The problem at this site is to cover exposed hydrophobic side chains while also satisfying the charged groups scattered among them. The target is a DUF5678 domain-containing protein from Chloroflexota, possibly a single domain of it, and the binder is an antibody Fv. All structures here are predicted, and each verdict on binding is calculated from the modelled interface rather than measured.

Target sequence: MTDVMAMYKDKATRQAFISKGLEIYNSLKAQLEPAHNGEIVAIEPNSGDHVVGKTLGKADKAMFQKHPDTWVLFVRIGQPDANIPLKTW

Starting Fv: VH: EVKLVESGGGLVQPGGSLKLSCATSGFTFSSNEMYWVRQNSEKRLEWVAFISESGSVTFYADIVKGRFTISRDNAKNTLYLQMSRLKSEDTAMYYCTRQSRYLDSSTNTLILNDDWGQGTLVTVSA VL: DIQMTQTTSSLSASLGDRVTISCRASQDIIGFLNWYQQKPDGTVKLLIFYEEELQSGVPSRFSGSGSGTDYSLTISNLEQEDIATYFCQQTRDPPYTFGGGTKLEIL

In silico complex, binder last:
């Protein structure tokens, strides 16, 4: 479990988490873009698991079911610079 | 029944200090991120500060940074806001808030708990 | 910091009307948007979270929509109890800023 302090305050830890999630995004890119542009993908970087939701709430709910005690990267499909880590607890 | 009860507000001169308290009950305080939000005389809502569950992470709005300190005592289920070098712009109703989300597995529904206290008034006036 | 703008500060409508209140973020907030209702007595209540998710106990005549930077709250079948000020709030990044509010009056 990634420490809350490290994720919020340690820029290197936060950036490493985001980079790992975006590597997974890039490996999925052909199946995500352009078909799901504007939708949200939730990525769990340690397992490599992902879910796509038409909205943030749908992606969060689905990822919460799969990974209830971890950090997840939420990414806007088609605009991966729009991303944010969020804990599922 | 969730309760958030703020106290410690009052009238203070510019440059003065106050410590606000928020007594909580009806939920597991140590498992919740906590916030202070204020509403000024112009009715604008202003986010003030955040503290993580353990108290190890804090964030402040720029307009209070360096003057206010958020803290918590998880053994007493109490949130605090120490305010120093108070200015007339700090005059507001101060609310203690919490927000928590979880998945109710029996209904497969996201639940968001969003609770606000009734507020404590801080007036900074010469 | 992410700035939240509600350009309409007040709005008048009749009972039964459909009203839309707008909110704009200074950057993409990925759907991390709340809508709050503040009644004239000062009480604050969450209506919508995650842009479109209706809070428990909130009537279905309230709905949220939007994406990216542009978000809306819609109230259908306006009722007397809907007299209030409505605030949006982004929850993507701290500070979790609020819009300036839109005061709704019923004629």
């Amino acid at each position: 479990m990634t420490d809350v302090m490290a994720m919020y305050k340690d820029k290197a830890t936060r950036q490493a988490f985001i980079s790992k999630g975006l590597e997974i995004y890039n490996s999925l890119k052909a199946q995500l873009e352009p078909a799901h542009n504007g939708e949200i993908v939730a990525i769990e970087p340690n397992s490599g698991d992902h879910v796509v939701g038409k909205t943030l709430g749908k992606a969060d709910k689905a990822m919460f079911q799969k990974h209830p005690d971890t950090w997840v990267l939420f990414v806007r499909i088609g605009q991966p610079d729009a991303n944010i880590p969020l804990k599922t607890w | 029944e969730v309760k958030l009860v703020e106290s410690g507000g009052g009238l203070v001169q510019p440059g003065g200090s106050l410590k606000l308290s928020c007594a909580t009950s009806g939920f597991t305080f140590s498992s919740n991120e906590m916030y202070w939000v204020r509403q000024n005389s112009e009715k604008r809502l202003e986010w003030v500060a955040f503290i993580s569950e353990s108290g190890s992470v804090t964030f402040y709005a720029d307009i209070v940074k360096g003057r206010f300190t958020i803290s918590r005592d998880n053994a007493k289920n109490t949130l605090y806001l120490q305010m120093s070098r108070l200015k007339s712009e700090d005059t507001a109703m101060y609310y203690c808030t919490r927000q928590s989300r979880y998945l109710d597995s029996s209904t497969n529904t996201l639940i968001l708990n969003d609770d606000w206290g009734q507020g404590t008034l801080v007036t900074v006036s010469a | 910091d992410i700035q939240m703008t509600q350009t309409t500060s007040s709005l008048s409508a009749s009972l039964g009307d459909r009203v839309t209140i707008s909110c704009r973020a200074s950057q993409d907030i990925i759907g991390f948007l709340n809508w709050y209702q503040q009644k004239p007595d000062g009480t604050v209540k969450l209506l919508i979270f995650y842009e479109e998710e209706l809070q428990s106990g909130v009537p279905s005549r309230f709905s949220g929509s939007g994406s990216g930077t542009d978000y809306s709250l819609t109230i259908s079948n306006l009722e007397q109890e809907d007299i209030a000020t409505y605030f949006c709030q982004q929850t993507r990044d701290p500070p979790y800023t609020f819009g300036g509010g839109t005061k709704l009056e019923i004629l």

Numbering runs sequentially along each chain, without an antibody numbering scheme. Residues marked VH or VL belong to the binder, and all others to the target.

In the starting model, VH CDR-H2 meets the target's N-terminal helix and K87, while CDR-H3 lies along the helix bearing D60, K61, F64 and Q65. The VL loops cover the start of that helix and neighboring residues, including R76, I84 and L86. Each mutant is built on and compared with the current lead, initially the starting Fv.

We begin with Y to S at position 102 of VH, in CDR-H3, where the tyrosine only grazes target F64. The mutation is predicted to diminish binding. Serine makes no lasting contact with the target. So little contact is lost that the ring may matter more for supporting the loop.

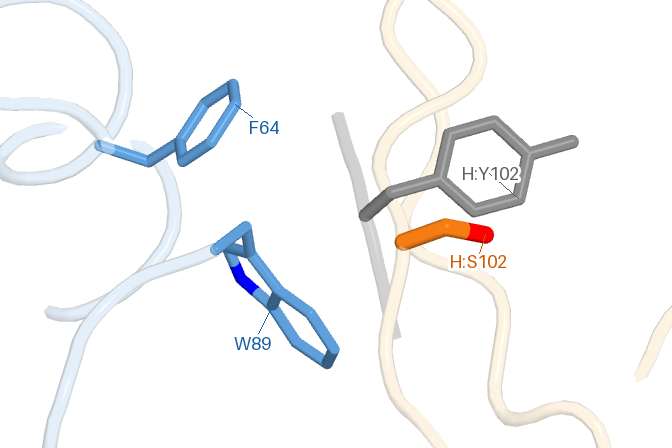
VH Y to S at position 102 near target F64 and W89, with the old side chain gray, the new one orange and target residues blue. The close-ups each come from a single predicted structure, whose polar contacts are dashed; the text follows the consensus of the predictions, so the two can differ.

In CDR-L2, E to F at position 51 of VL replaces a glutamate that just brushes target T55. This is computed to be strongly unfavorable. The mutant yields no reliable binding geometry, and the faint original contact does not explain why. A bulky ring might disturb the loop, whose neighboring residues engage the target.

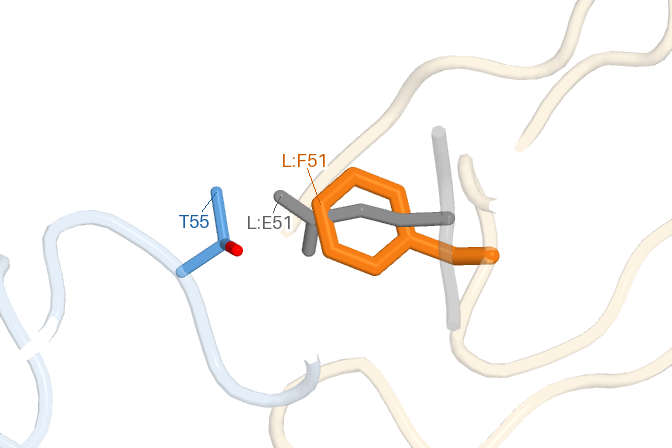
VL E to F at position 51, beside target T55.

The mutation F to Y at position 32 of VL adds a hydroxyl to a CDR-L1 ring that rests against target L56, I84 and L86. It is predicted to diminish binding sharply, and the complex cannot be modelled with confidence. The hydroxyl probably finds too little room here, and aliphatic side chains offer it no hydrogen bond.

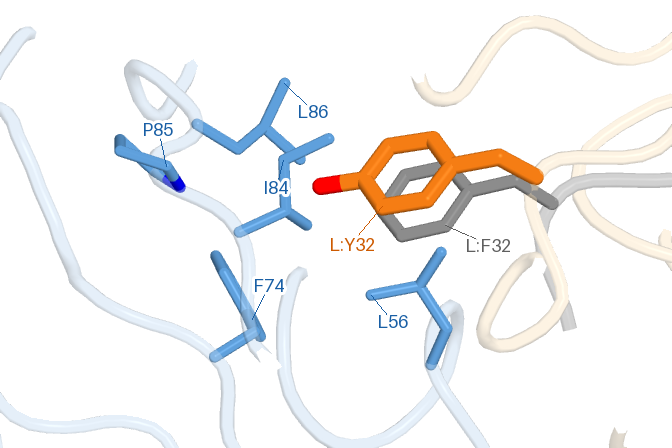
VL F to Y at position 32, among target L56, F74, I84 and L86.

With Y to D at position 50 of VL, CDR-L2 gives up a tyrosine that lies over target L56 and G57 and both touches and hydrogen-bonds to D60. The change is computed to be highly unfavorable. No dependable docked structure emerges. Aspartate likely removes the ring's broad contact while putting a negative charge near the target's own carboxylate.

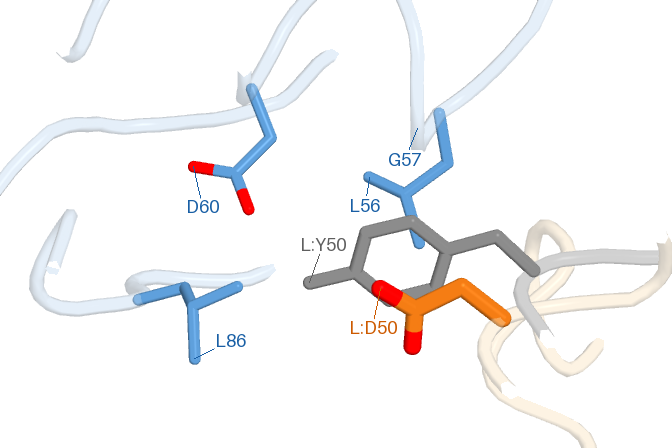
VL Y to D at position 50, with target L56, G57, D60 and L86.

Back in CDR-H3 comes N to T at position 108 of VH. The asparagine leans on target K61, bonds to it through the backbone, and also hydrogen-bonds to Q65. The mutation is predicted to diminish binding greatly, leaving the Fv's placement uncertain. Threonine branches right beside the main chain, so it may resist the shape this loop needs.

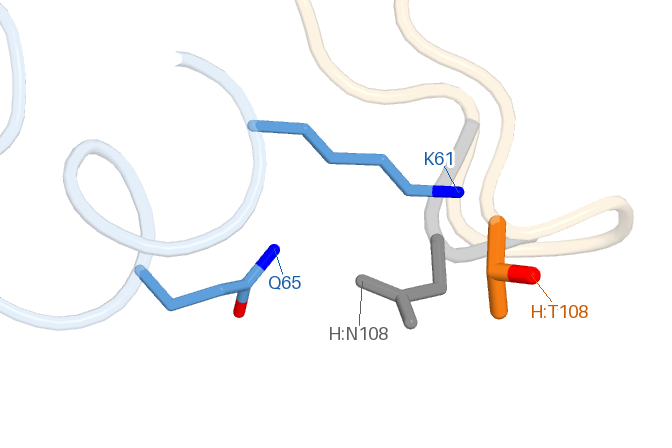
VH N to T at position 108, near target K61 and Q65.

In CDR-H2, S to F at position 56 of VH enlarges a residue with no persistent target contact. Predicted binding is essentially unchanged. The phenylalanine finds no stable partner either, which suggests that this position has room to spare.

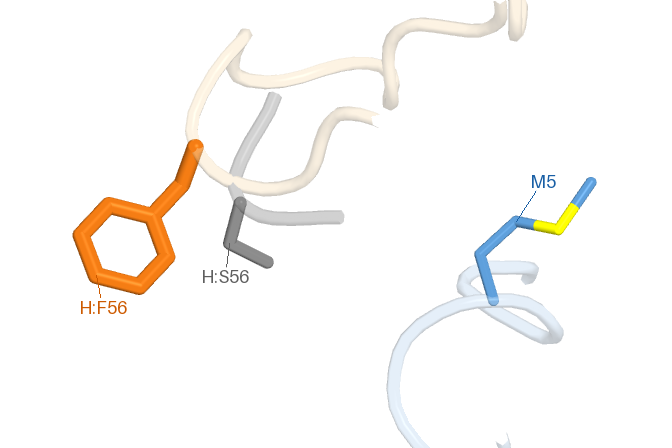
VH S to F at position 56, near target M5.

The mutation P to F at position 94 of VL replaces a CDR-L3 proline that likewise makes no regular contact. It is predicted to boost binding, and the mutant becomes the current lead. The new ring meets target Y8, and VH R101 adds close contact with its salt-bridge partner D60. Aromatic contact with Y8 is a plausible source of the gain, though removing proline could also relax the loop.

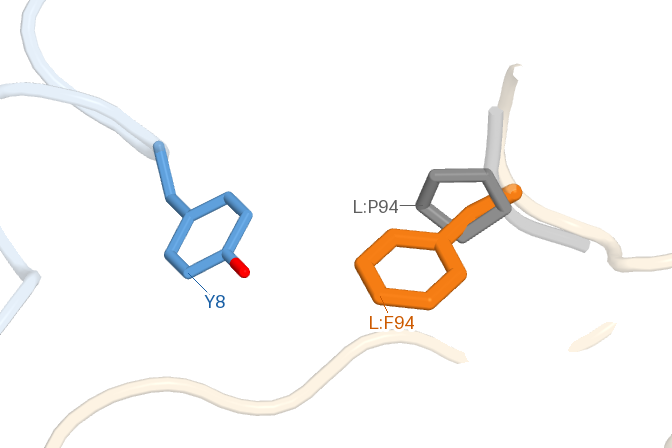
VL P to F at position 94, beside target Y8.

Nearby, R to K at position 92 of VL exchanges an arginine that touches target I84 and hydrogen-bonds to the backbone of N83. This is computed to be strongly favorable, so the current lead now carries both VL F94 and VL K92. Lysine stays against I84 without the hydrogen bond. VL I30 shifts from target I84 to I40, and VH R101 gives up its added contact with D60. These changes do not clearly explain so large a gain, but the slimmer cation may let the VL loops settle better.

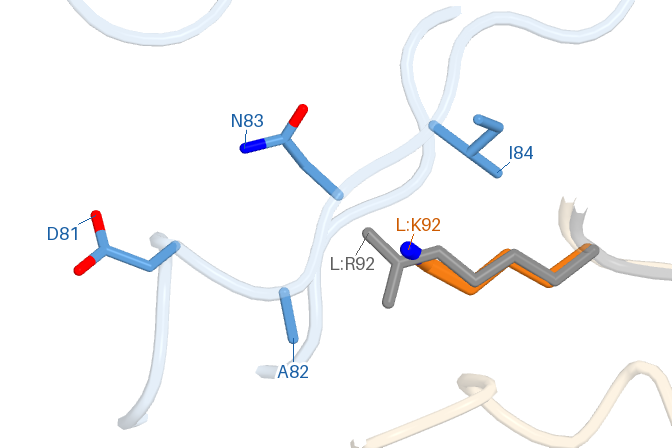
VL R to K at position 92, with target D81, A82, N83 and I84.

In CDR-H3, L to I at position 103 of VH reshapes a side chain that now sits against target K61 and Q65. The mutation is computed to be neutral, and the current lead stays. Isoleucine touches K61 and F64. VH R101 gains a hydrogen bond to the target's T88 backbone but leaves F64 and L86, while VL E52 loses a salt bridge to K58. Either aliphatic isomer seems able to cover this face of the helix.

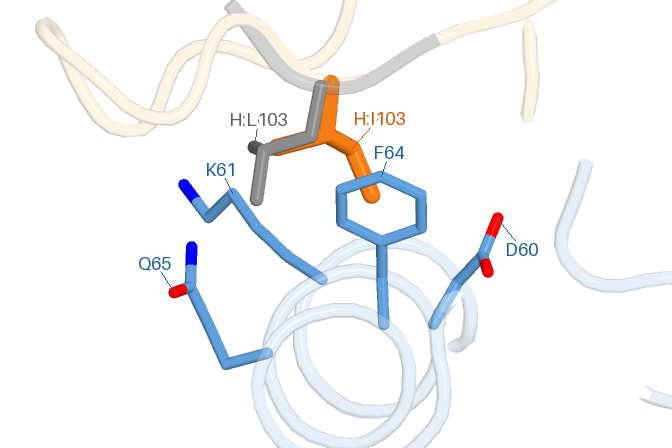
VH L to I at position 103, with target D60, K61, F64 and Q65.

The same leucine, still against target K61 and Q65, is replaced in L to Q at position 103 of VH. Here the mutation is predicted to diminish binding severely. Glutamine touches F64 and forms a main-chain hydrogen bond with target W89, and VL E53 pairs with K61. However, VH E33 and VH E53 both lose the salt bridges they make to K87 in the current lead, and VH E33 loses its hydrogen bond to Y8. The polar residue may shift the loop and pull VH out of register.

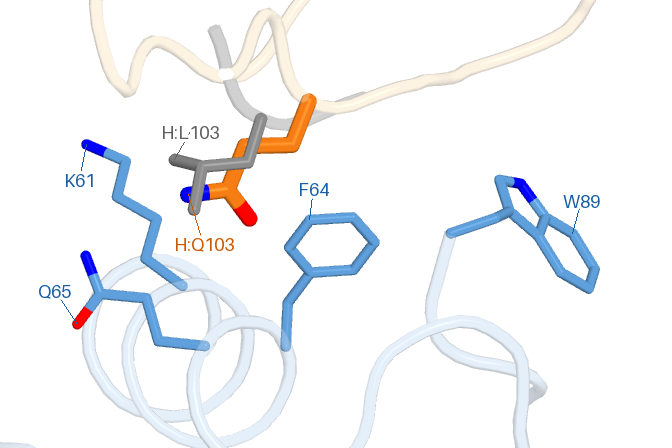
VH L to Q at position 103, with target K61, F64, Q65 and W89.

Farther along CDR-H3, I to R at position 111 of VH alters a residue that makes no sustained contact with the target. The result is computed to be unfavorable. Arginine also stays clear, while VH R101 gains contact with D60 and VH F59 loses K9. The effect appears indirect, perhaps because isoleucine helps brace the loop.

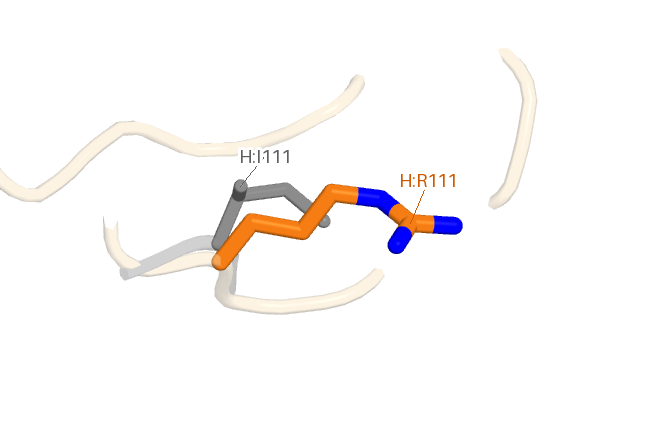
VH I to R at position 111, with no target residue close enough to draw.

The mutation N to R at position 108 of VH revisits the asparagine, which in the current lead holds target K61 only through a backbone hydrogen bond. Predicted binding is about the same. Arginine preserves that bond. Although threonine was tried on an earlier lead, the comparison suggests that main-chain geometry matters more here than the amide does.

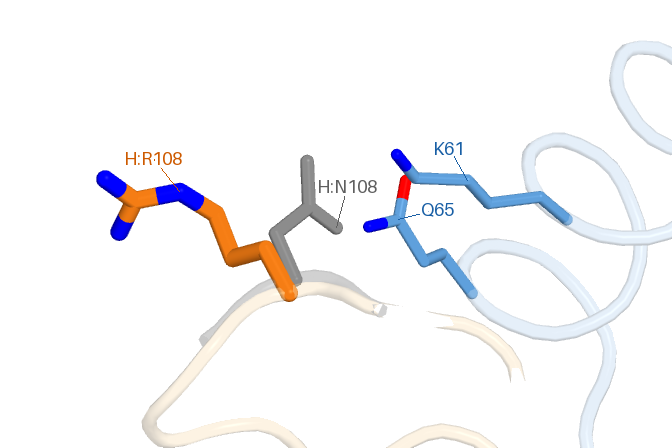
VH N to R at position 108, near target K61 and Q65.

In CDR-L1, I to F at position 30 of VL replaces a side chain nestled against target I40, A82 and N83. The mutation is computed to be very unfavorable. The ring reaches I40, F74, V75, R76, A82 and I84, yet VL D28 loses close contact with R76, and VH F59 loses Y8 and K9. A larger group probably wedges the Fv away elsewhere, so a richer local contact can accompany a poorer interface.

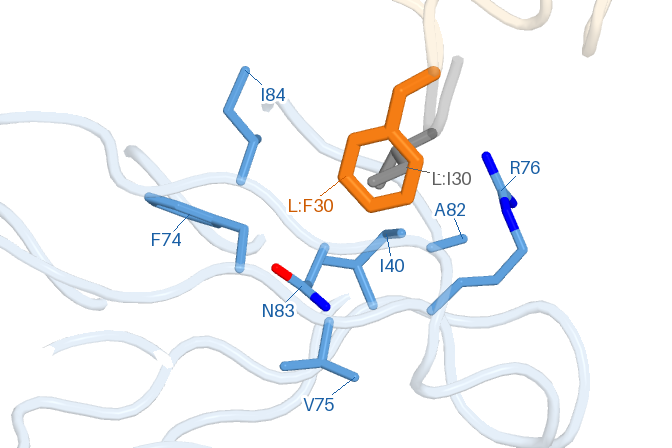
VL I to F at position 30, among target I40, F74, R76, A82 and I84.

With S to T at position 56 of VH, a methyl group is added to a serine that now skims target V4 and M5. The computed effect is negligible. Threonine only brushes M5, consistent with a tolerant position at the rim.

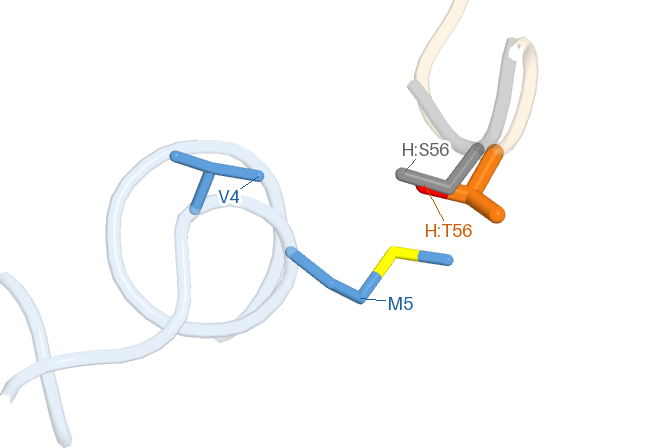
VH S to T at position 56, near target V4 and M5.

The mutation F to W at position 32 of VL puts an indole in place of the ring seated on target L56, I84 and L86. It is predicted to diminish binding drastically, and no trustworthy complex is obtained. Tyrosine and tryptophan both add bulk and a polar group, so this patch apparently wants a snug, wholly nonpolar ring.

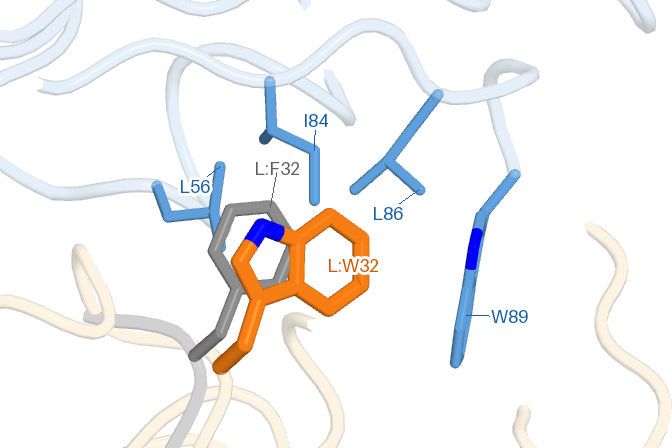
VL F to W at position 32, with target L56, I84, L86 and W89.

In Y to N at position 50 of VL, a neutral amide replaces the tyrosine that covers target L56, G57 and D60 and hydrogen-bonds to D60. This is computed to be strongly unfavorable. Asparagine keeps the hydrogen bond and touches L56, but no longer covers G57 or D60, and VH L103 loses K61. Charge repulsion alone therefore seems insufficient to explain the aspartate result, since both mutants lack the ring's flat surface.

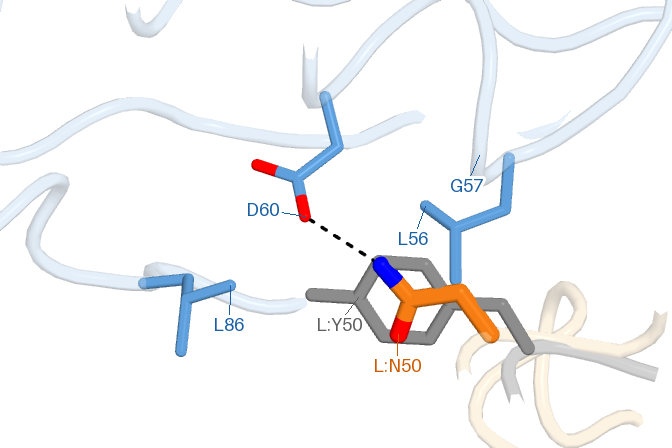
VL Y to N at position 50, with target L56, G57, D60 and L86.

The mutation K to I at position 92 of VL replaces the lysine lying against target I84. It is predicted to diminish binding by a wide margin. Isoleucine still touches I84, but the VH salt bridges to K87 disappear, along with the hydrogen bond from VH E33 to Y8. Local contacts do not explain these distant losses, though a flexible, unbranched cation may be what seats the Fv best.

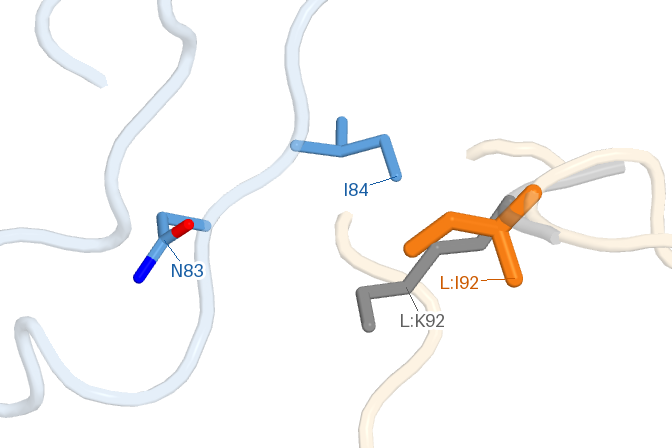
VL K to I at position 92, with target N83 and I84.

The best design overall carries P to F at position 94 and R to K at position 92, both in VL. It is predicted to bind far better than the starting Fv, with a confidently modelled interface. The contact between VL F94 and target Y8 is not evident in this final model, so that explanation remains tentative.

Final Fv: VH: EVKLVESGGGLVQPGGSLKLSCATSGFTFSSNEMYWVRQNSEKRLEWVAFISESGSVTFYADIVKGRFTISRDNAKNTLYLQMSRLKSEDTAMYYCTRQSRYLDSSTNTLILNDDWGQGTLVTVSA VL: DIQMTQTTSSLSASLGDRVTISCRASQDIIGFLNWYQQKPDGTVKLLIFYEEELQSGVPSRFSGSGSGTDYSLTISNLEQEDIATYFCQQTKDFPYTFGGGTKLEIL

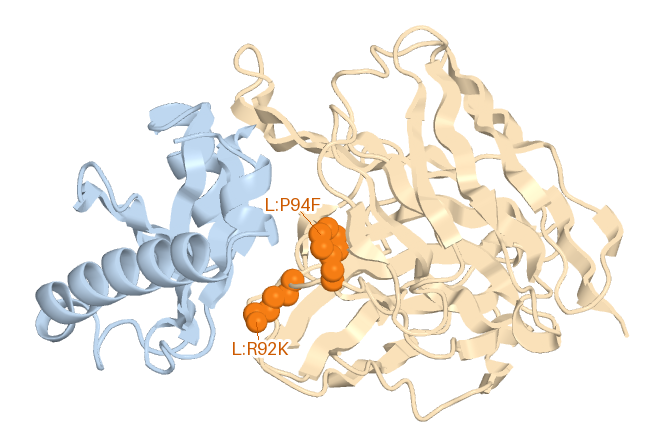
The final complex, with the target pale blue, the binder pale orange and side chains that differ from the start as orange spheres.

For this target, the predictions favor closely fitted hydrophobic contacts surrounded by complementary charges. Target L56, I84 and L86 want phenylalanine at VL 32, while L56, G57 and D60 want the ring and hydroxyl of VL Y50. A compact isoleucine suits VL 30, and leucine or isoleucine suits VH 103. Lysine is preferred at VL 92, and phenylalanine over proline at VL 94. Asparagine or arginine at VH 108 maintains the backbone bond to K61, and VH 56 tolerates varied sizes.

The final model also pairs VH E33 and VH E53 with target K87, VH R101 with D60, VL D28 with R76, and VL E52 with K58, while VH F50, VH V57 and VH F59 surround Y8. These positions were not mutated, so their importance is inferred from structure alone.

The predictions argue against extra bulk at VL 30 and VL 32, small polar residues at VL 50, glutamine at VH 103, threonine at VH 108 and isoleucine at VL 92. They also favor keeping VH Y102, VH I111 and VL E51, which hardly meet the target but may hold the binding loops in shape.